# Minibinder mutations against an arabinanase C-terminal domain-containing protein

The target was the extracellular endo-alpha-(1->5)-L-arabinanase C-terminal domain-containing protein of a Gammaproteobacteria bacterium.

Target sequence: MTLKSIFKLSLISLLLSSSGIFAADNSAVLGQWTLDMSVQGNAVSVDLAITEDGNGLAGTWTGPAGTNTLSGVSFDGDSLSFSMQTQQGTMNVSFELDDNTLDGSLSTPMGDLPIVGKKSS

Starting binder: SEEEELEKKAKKIVKKFKKVAKKRLSKKHFKELMKQVRRTAKTGTAESVLKLLYLLLLLAAIYSPGEPDPEADELFKEIEEALQ

Here is the predicted structure of the unmutated complex.
Amino acid sequence: MTLKSIFKLSLISLLLSSSGIFAADNSAVLGQWTLDMSVQGNAVSVDLAITEDGNGLAGTWTGPAGTNTLSGVSFDGDSLSFSMQTQQGTMNVSFELDDNTLDGSLSTPMGDLPIVGKKSS
Amino acid sequence: SEEEELEKKAKKIVKKFKKVAKKRLSKKHFKELMKQVRRTAKTGTAESVLKLLYLLLLLAAIYSPGEPDPEADELFKEIEEALQ
């Protein structure tokens, strides 16, 4: 193996490493989550699905009455955020990721609802 | 009294909420939701019941976006006015 061949292999390895460094690793948030909220002392649970396609992150929020499609899904490696369009306006959700737990809130006109999410698959 | 007036409004609003929720939810989910409302009514105030109803209506709108629901829209307004 010549010295030029060794440098070529090192450059390819650096390029692959550089691509990983500049790209957010979305694998931590992809999949199915169970979100638990407390509404005036009452437990409410919903299902969150986060997916990825060629245009970025996407997902759905599914509860007892049906499913909402998420808007503006963003993950920077630490924080996950998105919005939902409703007849009552845009509702914003934000989380901090810690292991397989999401800790965050839903913004509402009555105040913020704390939400805890756990990976379900 | 002010508290007594709010309690009367809350009772009327709970009745309307049951009608809207029953229309939108399965029998199982409706039963569970009404259990939460009754629990809050036993342990809290008329204000806490109204806040619960508002948040449950809002969450239902998030779960099932789509066609306008004039009865639900009216309830949002009635609750907001009662809580002023």
């Amino acid at each position: 193996m010549t010295l030029k061949s060794i440098f070529k292999l090192s450059l390819i390895s650096l390029l692959l490493s550089s691509s990983g460094i500049f790209a957010a690793d979305n694998s931590a948030v992809l999949g199915q989550w169970t979100l638990d909220m407390s509404v005036q002392g009452n437990a409410v649970s919903v299902d969150l699905a986060i997916t990825e396609d060629g245009n970025g992150l996407a997902g759905t929020w599914t509860g007892p009455a049906g499913t909402n499609t998420l808007s503006g899904v963003s993950f920077d490696g630490d924080s996950l955020s998105f919005s939902m369009q409703t007849q009552q306006g845009t509702m914003n959700v934000s989380f901090e990721l810690d292991d397989n737990t999401l800790d965050g809130s839903l913004s509402t006109p009555m105040g913020d609802l704390p939400i805890v999410g756990k990976k379900s698959s | 009294s002010e508290e007594e007036e709010l309690e009367k409004k809350a009772k009327k609003i709970v009745k309307k909420f049951k009608k809207v929720a029953k229309k939108r939810l399965s029998k199982k989910h409706f039963k569970e939701l009404m259990k939460q409302v009754r629990r809050t009514a036993k342990t809290g105030t008329a204000e806490s019941v109204l806040k619960l109803l508002y948040l449950l209506l809002l969450l239902a709108a998030i779960y099932s976006p789509g066609e306008p629901d004039p009865e639900a829209d009216e309830l949002f307004k009635e609750i907001e006015e009662a809580l002023q």

All structures and mutation effects described here came from computation, and none was measured in an experiment.

## 1. Arg39Ser and Asp73Tyr

The Arg39Ser/Asp73Tyr mutant was predicted to be a worse binder than the baseline, the starting design. Binder Arg39 had hydrogen-bonded to the backbone of target Gly41, while Asp73 only grazed target Gln87 and Gln88. The mutant could not be placed reliably on the target, and neither mutation could be singled out.

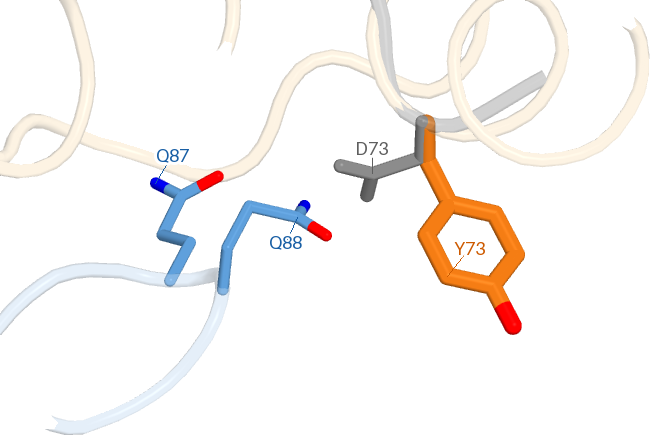
Asp73Tyr laid onto the earlier pose, with the old side chain gray, the new one orange, and target Gln87 and Gln88 blue. In every panel, a dashed line is a polar contact in that particular model; a bond that most other predictions lack is treated as absent in the text.

## 2. Lys51Asn

With Lys51Asn in place, predicted binding was weaker than for the baseline. Binder Lys51, in helix 3, had rested against target Gln40. The shorter asparagine may not have reached it, but there was no dependable pose to check.

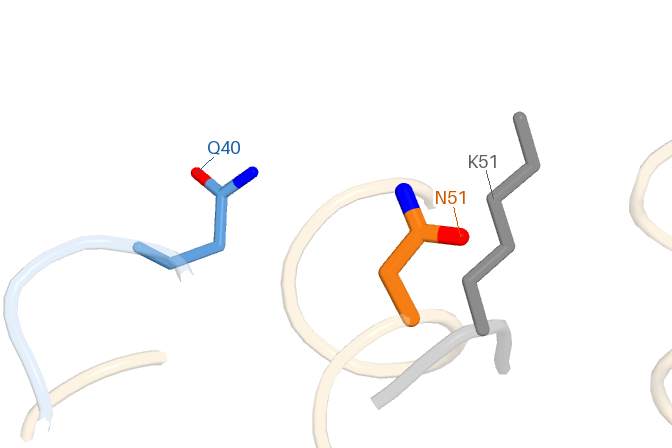
Lys51Asn beside target Gln40.

## 3. Arg39Lys and Ala61Ile

Had Arg39Lys and Ala61Ile been adopted, the expected grip on the target would have been about the same. Binder Lys39 lost arginine's hydrogen bond to target Gly41, and Ile61 merely brushed target Ala65. New packing of binder Leu59 on target Val44 and binder Asp73 on target Gln87 may have compensated. Neither mutation was kept.

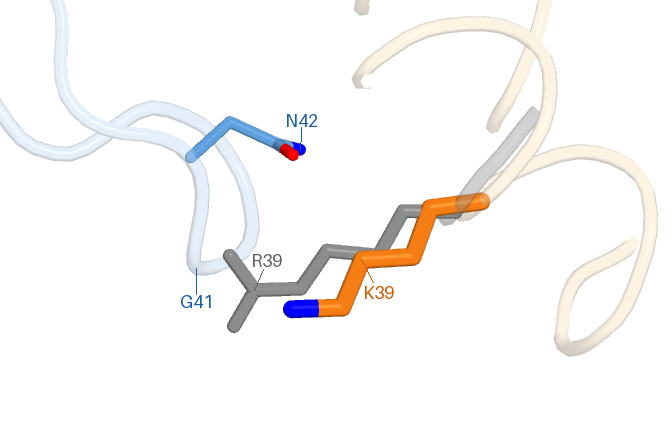
Arg39Lys near target Gly41 and Asn42.

## 4. Pro65Leu and Leu83Asn

The Pro65Leu/Leu83Asn mutant was a worse binder than the baseline in the predictions. Binder Pro65 had lain against target Asn68, and Leu83 against target Met110. No trustworthy pose emerged. Either loosening the loop or putting a polar group beside methionine could have been responsible.

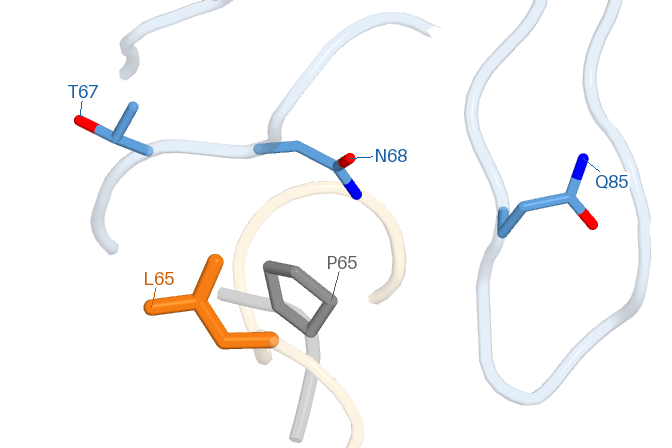
Pro65Leu with target Thr67, Asn68 and Gln85.

## 5. Gly66Ile

With Gly66Ile, modelled binding was about the same as for the baseline. The binder loop gave up a backbone hydrogen bond to target Gln87, which isoleucine scarcely touched. That bond apparently mattered little, and glycine stayed.

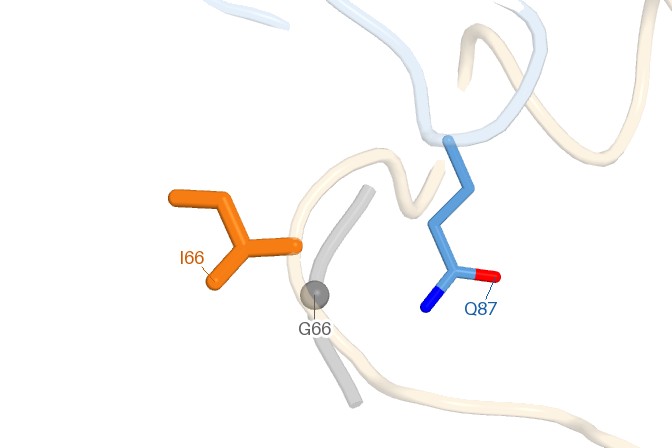
Gly66Ile next to target Gln87.

## 6. Gln36Met

Adopting Gln36Met was predicted to hold the target more tightly. Binder Gln36, in helix 2, had packed against target Asn42 and hydrogen-bonded to the backbone of target Ala43. Methionine kept only the packing, so the contacts did not explain the gain, although a nonpolar side chain may have been easier to bury there. This mutant became the baseline.

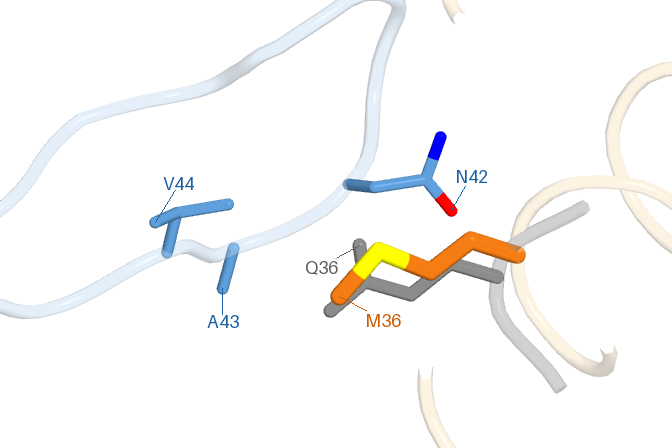
Gln36Met alongside target Asn42, Ala43 and Val44.

## 7. Ile79Val

The Ile79Val mutant was computed to be about as good a binder as the baseline. Neither side chain at this helix 4 position made lasting contact with the target, which fitted the neutral result. Isoleucine was retained.

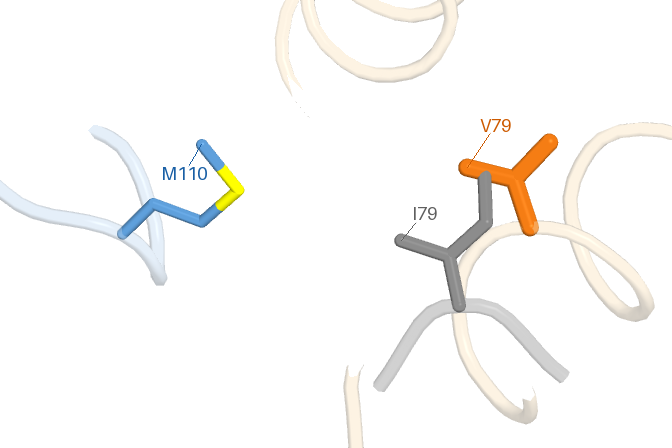
Ile79Val with target Met110.

## 8. Leu59Ile and Ala60Phe

With Leu59Ile and Ala60Phe in place, predicted binding was far stronger than for the baseline. At the end of binder helix 3, Leu59 had only skimmed the target's hydrophobic strand residues, and Ala60 had no steady contact. Ile59 packed against target Met37 and Leu113, and its backbone hydrogen-bonded to target Trp61. Phe60 reached target Val44 and Pro64 and formed a backbone hydrogen bond with target Ala65.

The binder shifted, and its Leu58 left target Gln88 and Thr108. Fuller coverage of the nonpolar surface probably outweighed such losses, though the credit could not be divided. Both mutations entered the baseline.

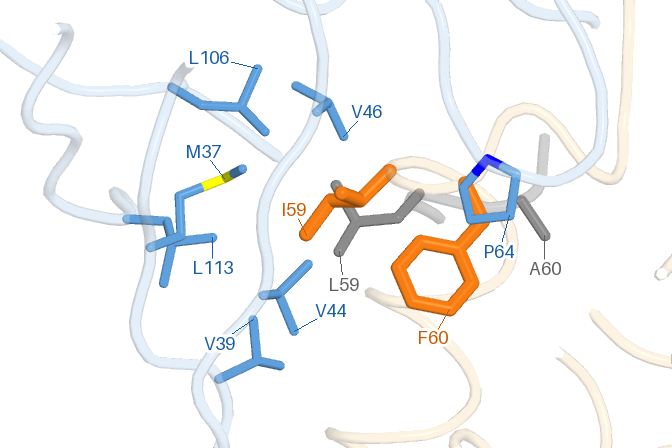
Leu59Ile and Ala60Phe among target Met37, Val39, Val44, Val46, Pro64, Leu106 and Leu113.

## 9. Leu58Tyr and Ala72His

Had Leu58Tyr and Ala72His been adopted, the target would have been held about equally tightly, by prediction. Binder Tyr58 extended leucine's contact with target Met91 to Gln88, Thr108 and Pro109, while His72 hardly met the target. The pose moved, gaining backbone hydrogen bonds to target Gln40 but breaking the bond from binder Thr40 to target Asn42. The changes seemed to cancel, and the baseline stood.

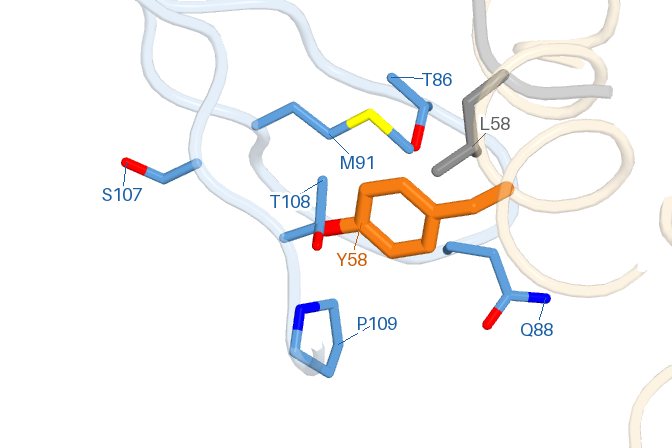
Leu58Tyr with target Thr86, Gln88, Met91, Ser107, Thr108 and Pro109.

## 10. Leu55Trp and Ile62Pro

The Leu55Trp/Ile62Pro mutant was predicted to be a better binder than the baseline. Binder Leu55 had touched target Val39, Thr108 and Met110. The broad tryptophan ring left Met110 but spread onto target Leu106, Gly111, Asp112 and Leu113. Binder Pro62 added target Gly66 to the existing Ala65 contact and may have stiffened the loop.

Binder Tyr54 also gained hydrogen bonds to target Gln88 and Thr108, and binder Leu58 settled on target Gln87. The mutations were not tested separately, and both were carried forward.

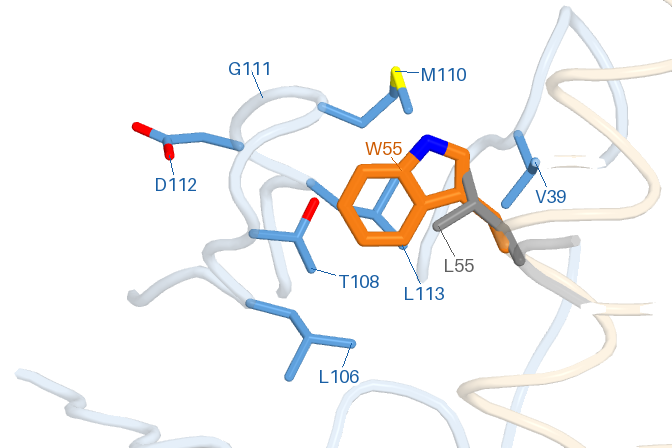
Leu55Trp against target Val39, Leu106, Thr108, Met110, Gly111, Asp112 and Leu113.

## 11. Leu58Met

With Leu58Met, computed binding was weaker than for the baseline. Binder Leu58 had lain on target Gln87 and Gln88, whereas methionine turned toward target Met91 and Thr108. Hydrogen bonds from binder Tyr54 to target Gln88 and from binder Arg39 to target Gly41 disappeared, suggesting that the new packing disturbed the wider fit. Leucine stayed.

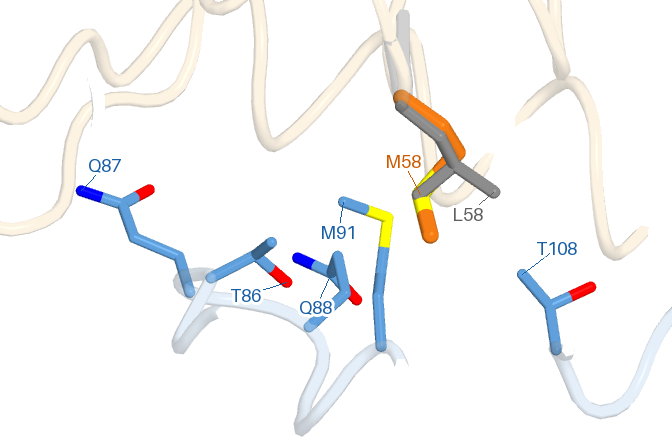
Leu58Met amid target Thr86, Gln87, Gln88, Met91 and Thr108.

## 12. Leu52Arg and Leu58Phe

Adopting Leu52Arg and Leu58Phe would have left a far weaker predicted hold on the target. Binder Leu52 had covered target Val39 and Gln40, and Leu58 target Gln87 and Gln88. The mutant had no credible pose. A charge against valine was a plausible cause, since an aromatic at 58 had been tolerated in mutant 9, albeit on an earlier baseline.

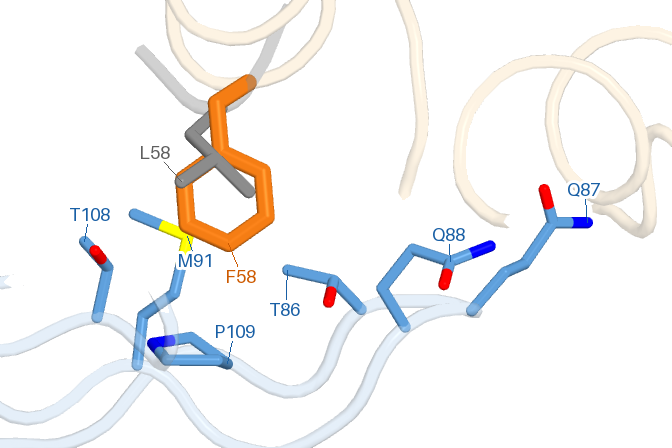
Leu58Phe with target Thr86, Gln87, Gln88, Met91, Thr108 and Pro109.

## 13. Leu25Tyr and Ile59Leu

The Leu25Tyr/Ile59Leu mutant was modelled as a worse binder than the baseline. Binder Tyr25 still lay on target Pro64 and Ala65, and Leu59 kept isoleucine's contacts while adding target Leu113. The losses came elsewhere: binder Tyr54 stopped hydrogen-bonding to target Gln88, and binder Leu58 and Asp73 let go of target Gln87. The pair was dropped.

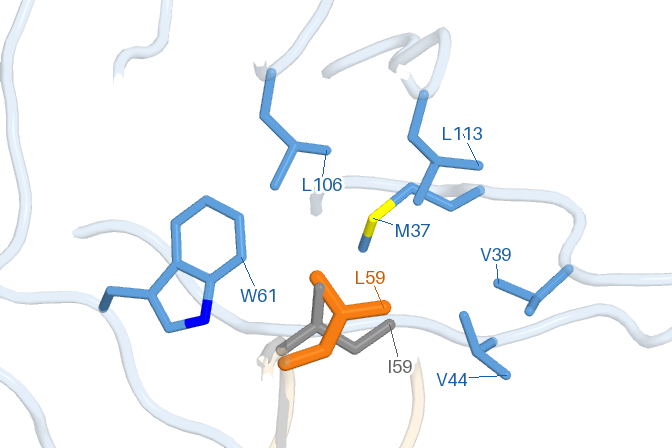
Ile59Leu among target Met37, Val39, Val44, Trp61, Leu106 and Leu113.

## 14. Tyr54Arg

With Tyr54Arg in place, binding was expected to be weaker than for the baseline. Binder Tyr54 had hydrogen-bonded to target Gln88 and Thr108 while packing against Thr108 and Met110. Arginine kept only the Met110 contact, and several binder residues lost target Gln87. A rigid ring tipped with a hydroxyl seemed to suit this partly polar site better than a flexible charged chain, and tyrosine remained.

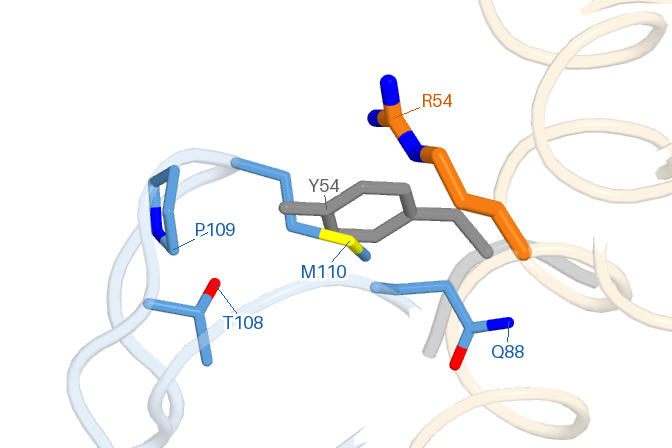
Tyr54Arg beside target Gln88, Thr108, Pro109 and Met110.

## 15. Arg39Lys and Ile59Leu

Had Arg39Lys and Ile59Leu been adopted, the predicted hold would have been weaker. Binder Lys39 failed to reproduce arginine's hydrogen bonds to target Gly41 and Asn42. Leu59 again added target Leu113, but binder Tyr54 lost its hydrogen bonds. Since mutant 13 also carried Ile59Leu and Lys39 had been tolerated earlier, isoleucine's branching may have helped seat helix 3, though it was never isolated.

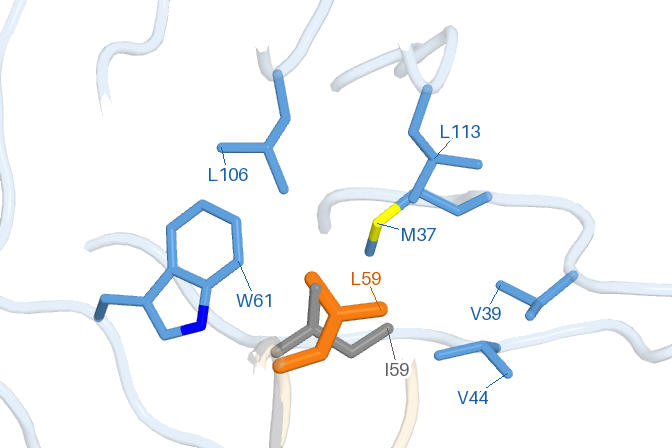
Ile59Leu with target Met37, Val39, Val44, Trp61, Leu106 and Leu113.

## 16. Leu56Phe

The Leu56Phe mutant was predicted to bind less well than the baseline. Both side chains only grazed target Val44, so the ring added no useful packing. Its bulk may have nudged helix 3, because binder Tyr54 lost its bond to target Gln88 and binder Leu58 left target Gln87, even as binder Asp69 and Asp73 gained contacts there. Leucine was kept.

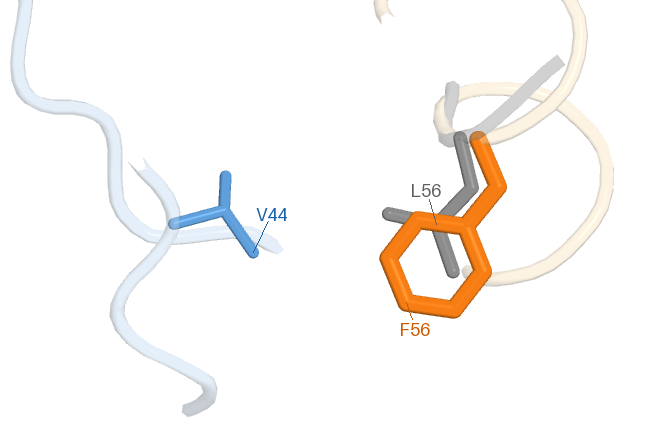
Leu56Phe near target Val44.

## 17. Arg39Trp

With Arg39Trp, predicted binding was about the same as for the baseline. Binder Trp39 packed on target Gly41 and Asn42, to which arginine had hydrogen-bonded. Surface coverage apparently substituted for the polar bonds without improving on them, so arginine stayed.

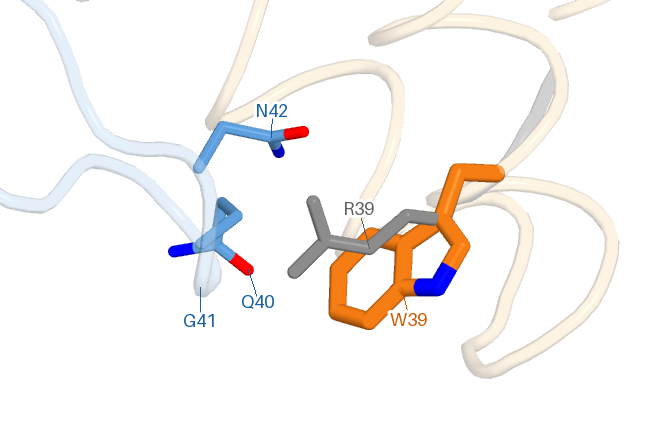
Arg39Trp over target Gln40, Gly41 and Asn42.

## 18. Trp55Arg and Leu56Phe

Adopting Trp55Arg and Leu56Phe would have loosened the modelled hold on the target. Binder Arg55 kept target Val39 and hydrogen-bonded to target Gln40 and the Met110 backbone, but gave up the rest of tryptophan's broad footprint. Phe56 still scarcely reached target Val44. Leu56Phe had been unfavorable alone, so arginine's share of the loss was uncertain. Neither was kept.

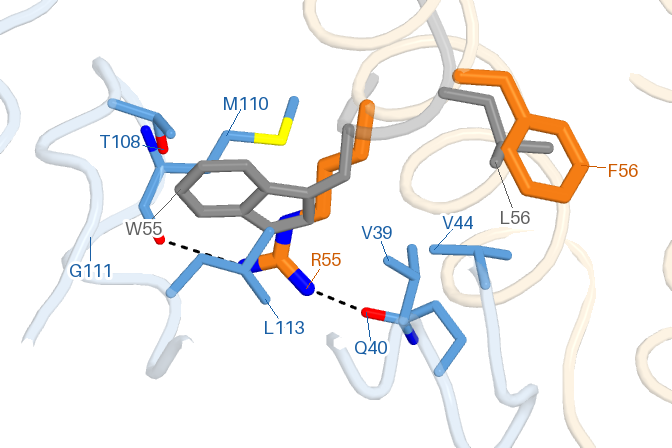
Trp55Arg and Leu56Phe with target Val39, Gln40, Val44, Thr108, Met110, Gly111 and Leu113.

## Final design and target preferences

The best design was mutant 10, carrying Gln36Met, Leu55Trp, Leu59Ile, Ala60Phe and Ile62Pro. It had a confidently modelled interface and was predicted to bind far better than the starting design.

Final binder: SEEEELEKKAKKIVKKFKKVAKKRLSKKHFKELMKMVRRTAKTGTAESVLKLLYWLLLIFAPYSPGEPDPEADELFKEIEEALQ

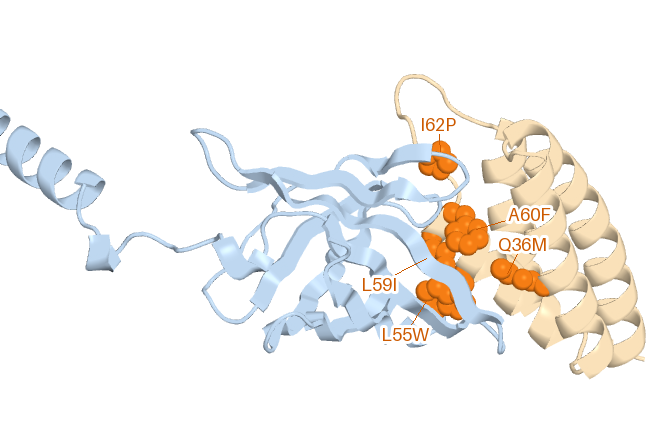
The final complex, with the target pale blue, the binder pale orange and the mutated side chains as orange spheres.

The predictions favored hydrophobic coverage of the target's strands by binder helix 3. This meant a broad aromatic at 55 over target Val39, Leu106 and Leu113, isoleucine at 59 against target Met37 and Trp61, and phenylalanine at 60 on target Val44, Val46 and Pro64. These residues arrived in paired mutations, as did the loop proline at 62, so their individual contributions remained uncertain.

Beside that core, the models favored binder Tyr54 bonding to target Gln88 and Thr108, with Leu58 against target Gln87 and Gln88. These contacts repeatedly slipped in mutants predicted to be weaker. Near target Asn42, methionine was preferred to glutamine at binder position 36, and position 39 accepted arginine or tryptophan. Binder positions 66 and 79 were indifferent to the substitutions tried.

The predictions argued against asparagine at binder position 51, arginine at 54, phenylalanine at 56 and methionine at 58. On the weaker evidence of paired mutations, they also discouraged leucine at 59 and arginine in place of the nonpolar side chains at 52 and 55.